Biochemist: An exposed valine among acidic side chains marks this site on GreA, a transcription elongation factor from Pseudomonadota. The binder is an 83-residue minibinder.

The target sequence is: MGALFFGATVTVLNLDSDEEQTYRIVGDDEADFKQNLISVNSPIARGLIGKEEDDVVVIKTPGGEVEFEVIKVEYL

The starting binder is: SNENLSEEELRRAKAQKILQTLANTAESLIERIKASGGDEALKEKLREMKAAMERVAAEKGISKDELIERHADLYSRIADALQ

The two are predicted to dock like this:
Amino acid sequence: MGALFFGATVTVLNLDSDEEQTYRIVGDDEADFKQNLISVNSPIARGLIGKEEDDVVVIKTPGGEVEFEVIKVEYL
Amino acid sequence: SNENLSEEELRRAKAQKILQTLANTAESLIERIKASGGDEALKEKLREMKAAMERVAAEKGISKDELIERHADLYSRIADALQ
């Protein structure tokens, strides 16, 4: 319902792979890629900040571009 | 019995499934636009979703003509909603 910010748990649909992925946006010192805890400063988090449910976003990562649909944004 | 789907056929089926998910979101936006009496922020989201469908289709090798043919009713309703 609200826009995506620091502390959000976001579920996205990866439009390349047709898989849902869930990330939690955390600070640099809490980041753990294996647990999908991504730094607010990471490329994926930067692309998601300010987005809302039903938005589509293209994110440039070191591995190339990835496109997501934002499915759900939750806070705790 | 039947056919072994080629890798190309499987890739296209997956792409169409993704496009259907985006189409469902566009349908939801259309209903919200109608309920709101033409909310301009929702219309902008619908324009962006339509653009995303076209972008995804192009990336997956699905022509715009094929996309529109497959989703003809949706495209007509998008045009109505954006007026």

How do they meet?

Structural biologist: All structures and binding outcomes here are computed estimates, and none has been measured. The binder's first helix lies against target Leu13, Leu15, Asp18, Asp54 and Glu69. Its second covers that valine, target Val56, and reaches the surrounding carboxylates. Each variant is built on and compared with the reference, the best design so far.

Biochemist: Is Lys17Arg + Met49Gln a poorer binder than the starting design?

Structural biologist: Yes, it is predicted to be poorer. In the reference, binder Lys17 on the first helix grazes target Asp18, and binder Met49 on the second rests on target Val56. The variant has no reliable pose. Polar glutamine may cover valine less well, but this pair doesn't separate the substitutions.

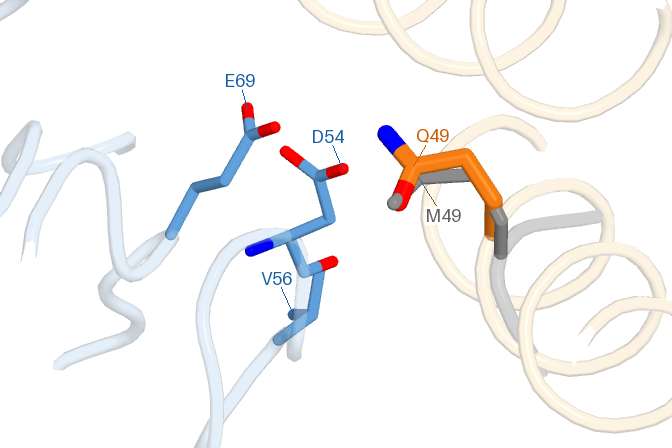
Met49Gln is shown with target Asp54, Val56 and Glu69, with the old side chain gray, the new one orange and target residues blue. In every panel, a dashed line is a polar contact in that particular model; the text follows the consensus of the predictions, so the two can differ.

Biochemist: Would Lys45Tyr + Ala52Glu outcompete the reference?

Structural biologist: No, it is expected to lose by a wide margin. On the binder's second helix, Lys45 forms salt bridges with target Glu52 and Asp55, while Ala52 sits against target Val56. The variant cannot be placed confidently, but removing a positive charge and adding a negative one probably suits this acidic surface badly.

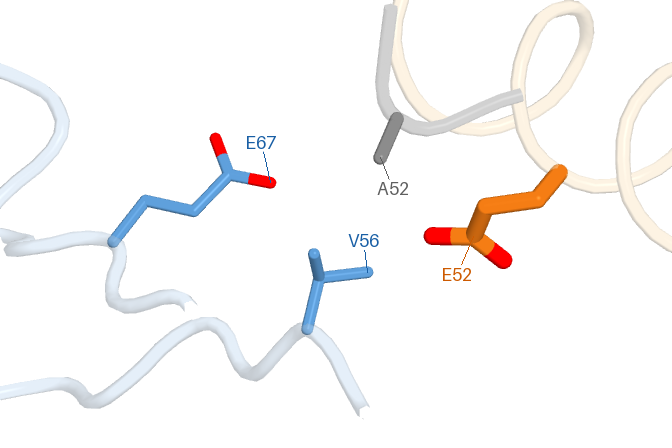
Ala52Glu is overlaid on the reference pose, with target Val56 and Glu67.

Biochemist: Does Arg32His + Glu48Gln push affinity up or down?

Structural biologist: Down, by prediction. Binder Arg32, on the first helix, pairs with target Asp54, whereas binder Glu48, on the second, only brushes target Val56. The new contacts are uncertain, though a shorter, mostly neutral histidine would struggle to keep that salt bridge.

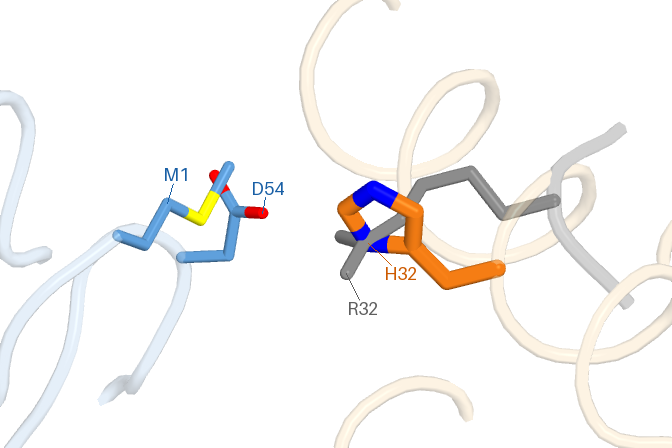
Arg32His is shown with target Met1 and Asp54.

Biochemist: What's the verdict on Lys14Gln + Glu48Ala?

Structural biologist: Favourable: predicted binding improves, and this becomes the reference. On the binder's first helix, Lys14 simply lies against target Ser17; glutamine hydrogen-bonds to that serine's backbone and touches target Asp18. Binder Ala48 still only skims target Val56, but the change removes a negative charge near an acidic surface. Either could help.

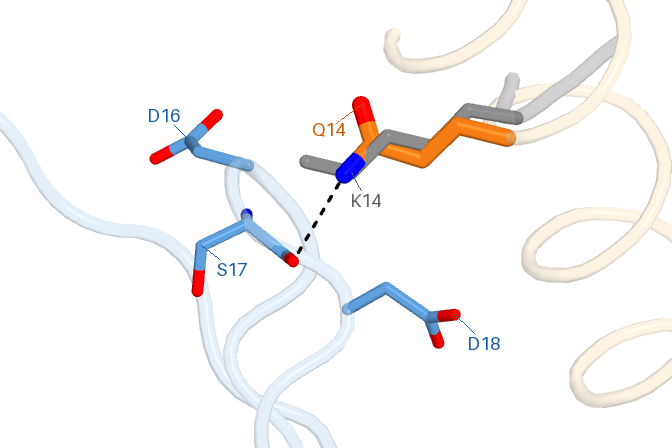
Lys14Gln is shown with target Asp16, Ser17 and Asp18.

Biochemist: Which binds more tightly, the reference or a variant with Lys17Arg alone?

Structural biologist: The variant, as modelled, so it is carried forward. Both side chains form a salt bridge with target Asp18, so the contacts don't explain the gain. It does suggest that Met49Gln is the liability in the earlier pair, although the background differs.

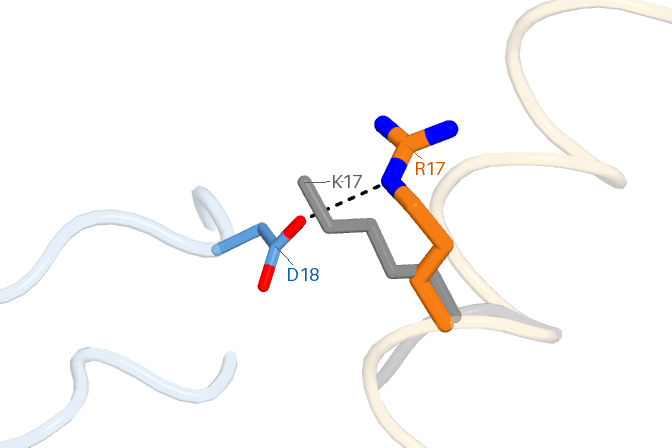
Lys17Arg is shown with target Asp18.

Biochemist: Is Arg17Met + Leu22Glu a poorer binder than this new reference?

Structural biologist: Yes, far poorer in the prediction, with no dependable pose. Methionine cannot keep the salt bridge to target Asp18. Binder Leu22, on the first helix, nestles against target Leu15 and Glu69, so glutamate would probably trade a hydrophobic contact for charge repulsion.

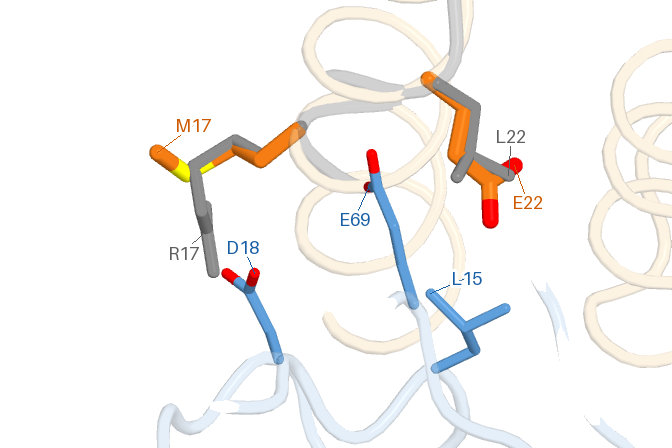
Arg17Met + Leu22Glu is overlaid on the reference pose, with target Leu15, Asp18 and Glu69.

Biochemist: Would Ile18Phe + Lys45Val outcompete the reference?

Structural biologist: No, it is predicted to lose heavily. Binder Ile18, on the first helix, contacts target Leu15 and Asp18, where a phenyl ring may be too bulky. Valine cannot replace binder Lys45's bridges to target Glu52 and Asp55. Without a trustworthy pose, both explanations remain inferences.

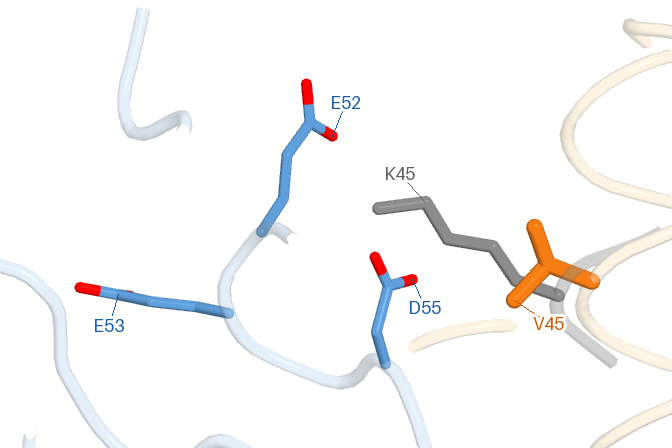
Lys45Val is overlaid on the reference pose, with target Glu52, Glu53 and Asp55.

Biochemist: Which way does Ala52Leu + Glu59Lys move affinity?

Structural biologist: Sharply down, as computed, and the variant's placement is unresolved. Binder Glu59, on the second helix, sits near the like charges of target Asp16 and Glu67, so lysine looks chemically reasonable. I suspect leucine crowds target Val56 where alanine fits, but neither substitution is isolated.

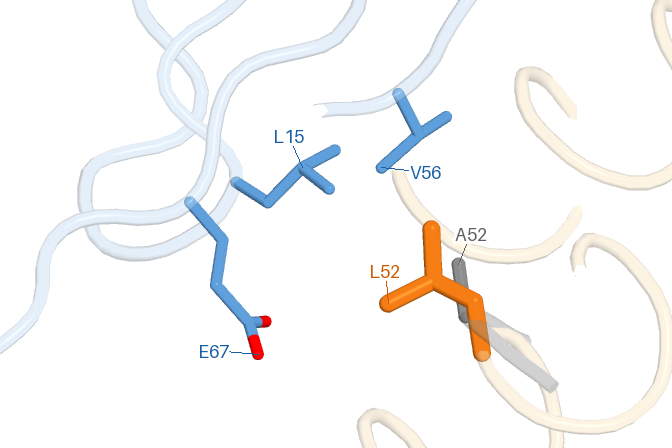
Ala52Leu is shown with target Leu15, Val56 and Glu67.

Biochemist: What's the verdict on Gln14Lys?

Structural biologist: Unfavourable, with weaker predicted binding. Lysine loses the hydrogen bond to the target's Ser17 backbone and only grazes Ser17 and Asp18. Binder Thr25 and Met49 gain packing against target Glu69, apparently without compensating. This single substitution supports glutamine in its own right.

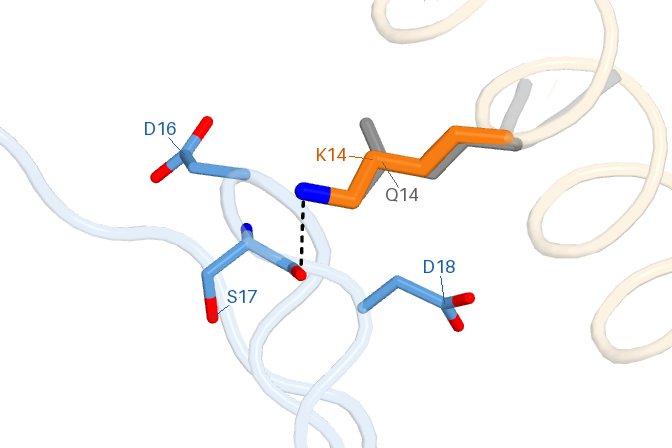
Gln14Lys is shown with target Asp16, Ser17 and Asp18.

Biochemist: Compare Arg11Tyr + Thr25Ile with the reference: which binds more tightly?

Structural biologist: The reference, by a large predicted margin. On the binder's first helix, Arg11 has no lasting target contact, while Thr25 touches target Asp54 and hydrogen-bonds to target Glu69. No convincing pose emerges, but losing threonine's hydroxyl seems the likelier cause.

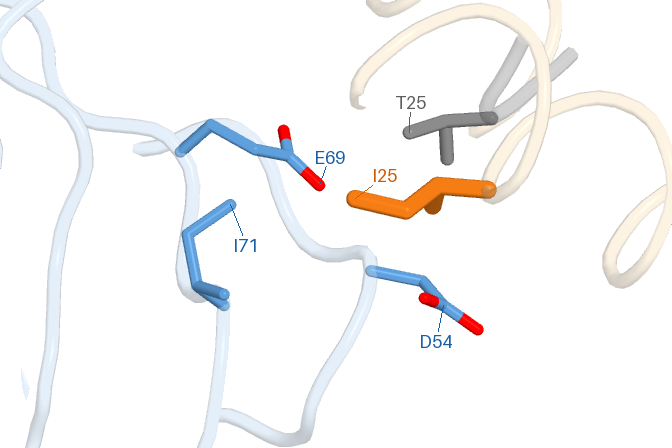
Thr25Ile is shown with target Asp54, Glu69 and Ile71.

Biochemist: Is Gln14Lys + Thr25Ile a poorer binder than the reference?

Structural biologist: Yes, it is modelled as much poorer. Its pose is uncertain, but it replaces the side chains that hydrogen-bond to target Ser17 and Glu69. The drop exceeds that for Gln14Lys alone, which again implicates Thr25Ile.

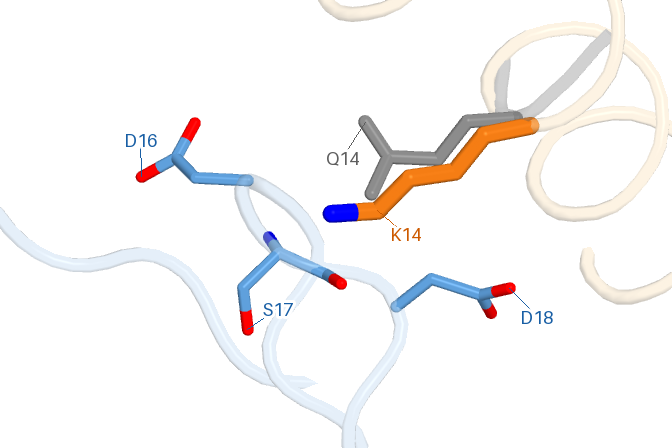
Gln14Lys is overlaid on the reference pose, with target Asp16, Ser17 and Asp18.

Biochemist: Would Ile18Thr + Glu59Arg outcompete the reference?

Structural biologist: Yes, the prediction is that it would, and it becomes the reference. Binder Thr18 keeps contact with target Leu15 and adds a hydrogen bond to target Asp18. Binder Arg59 replaces likely repulsion with salt bridges to target Asp16 and Glu67. Both suit their surroundings, and neither can take sole credit.

Elsewhere, binder Met49 gains contact with target Glu69, and binder Lys60 pairs with target Asp18. Meanwhile, binder Gln14 loses its hydrogen bond to target Ser17, and binder Arg17 its bridge to target Asp18.

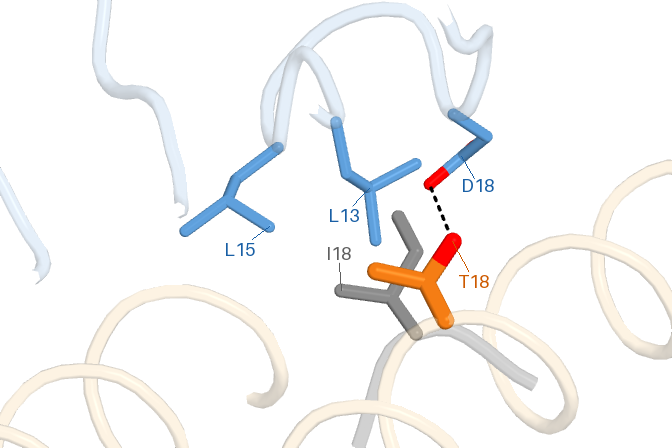
Ile18Thr is shown with target Leu13, Leu15 and Asp18.

Biochemist: Does Thr25Val + Arg55Lys push affinity up or down?

Structural biologist: Far down, by prediction. Valine is about threonine's size and still touches target Asp54, but loses the hydrogen bond to target Glu69. On the binder's second helix, Lys55 retains arginine's salt bridge with target Glu67. That points toward the missing hydroxyl, without clearing lysine.

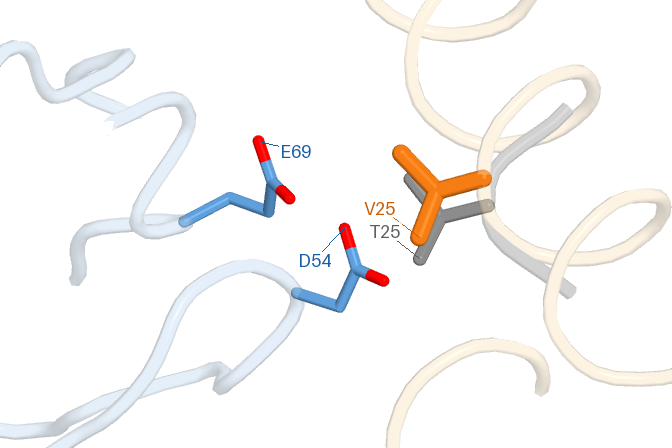
Thr25Val is shown with target Asp54 and Glu69.

Biochemist: And the verdict on Ala52Asp + Arg55Lys?

Structural biologist: Unfavourable, with much weaker computed binding. Binder Asp52 still meets target Val56 but brings a negative charge close to target Glu67. Binder Lys55 keeps the bridge to that glutamate, while binder Lys60 loses its hydrogen bond to the backbone of target Asp16. Repulsion is a plausible cause, though Arg55Lys is shared with the previous variant and may contribute.

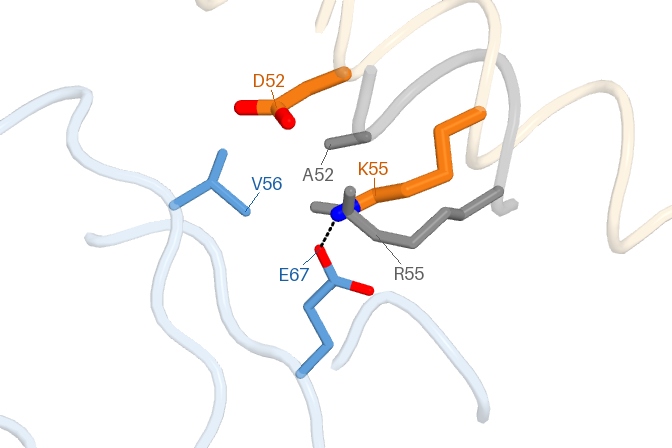
Ala52Asp + Arg55Lys is shown with target Val56 and Glu67.

Biochemist: Which binds more tightly, Leu22Ile + Arg32Ile or the reference?

Structural biologist: The reference is expected to, by far. Binder Ile22 still touches target Leu15 but no longer reaches target Glu69, perhaps because it branches nearer the backbone. Binder Ile32 loses the salt bridge with target Asp54 and makes no steady contact instead. Either loss could matter.

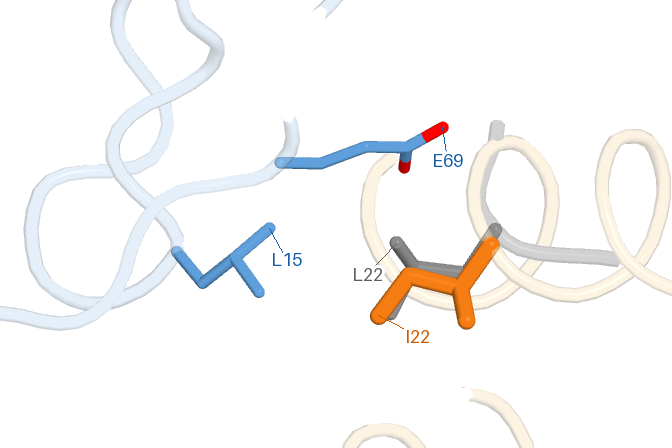
Leu22Ile is shown with target Leu15 and Glu69.

Biochemist: Is Ala52Val + Arg59Trp a poorer binder than the reference?

Structural biologist: Yes, far poorer as modelled. Tryptophan leans on target Glu67 but gives up the salt bridges to it and to target Asp16, probably a costly exchange. Binder Val52 still contacts target Val56, though its bulk may disturb its neighbours. Binder Met49 loses contact with target Glu69, and binder Lys60 gains a hydrogen bond to the backbone of target Leu15.

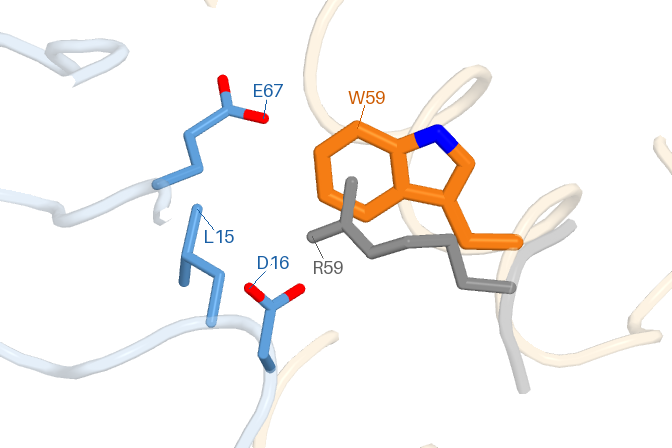
Arg59Trp is shown with target Leu15, Asp16 and Glu67.

Biochemist: Which design ranks highest overall?

Structural biologist: The one carrying Lys14Gln + Lys17Arg + Ile18Thr + Glu48Ala + Glu59Arg. It is predicted to bind far better than the start, with a confidently modelled interface.

Its sequence is: SNENLSEEELRRAQAQRTLQTLANTAESLIERIKASGGDEALKEKLRAMKAAMERVAARKGISKDELIERHADLYSRIADALQ

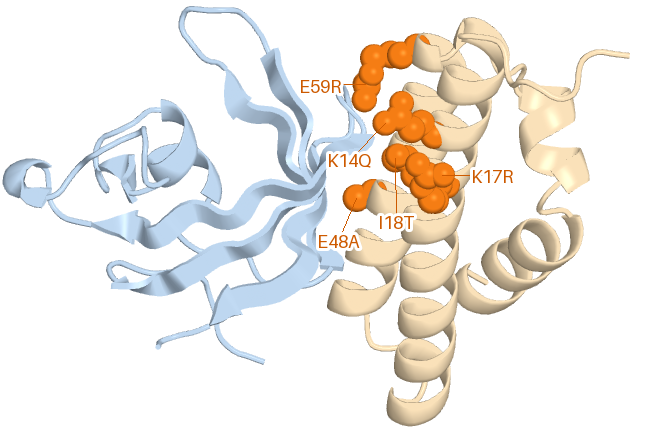
The whole final complex is shown with the target pale blue, the binder pale orange and side chains that differ from the start as orange spheres.

Biochemist: So what does this target want from a binder?

Structural biologist: The predictions favour a compact hydrophobic centre ringed by positive charges and hydrogen-bond donors. In the centre, binder Thr21 and Leu22 cover target Leu13 and Leu15, while binder Met49 and a small Ala52 cover target Val56.

Around it, binder Arg32, Lys45, Arg55, Arg59 and Lys60 pair with the target's carboxylates. Threonine suits binder positions 18 and 25, where it combines packing with hydrogen bonds to target Asp18 and Glu69, respectively. Binder Gln14 and Arg17 each outrank lysine, although their polar contacts don't persist in the final model.

The predictions argue against bulk or negative charge at binder position 52, polar replacements for the binder's Leu22 or Met49, removing the hydroxyl of its Thr25, and swapping its salt-bridging residues for neutral ones. Those warnings come from paired substitutions, so the overall pattern is firmer than the blame on any single residue.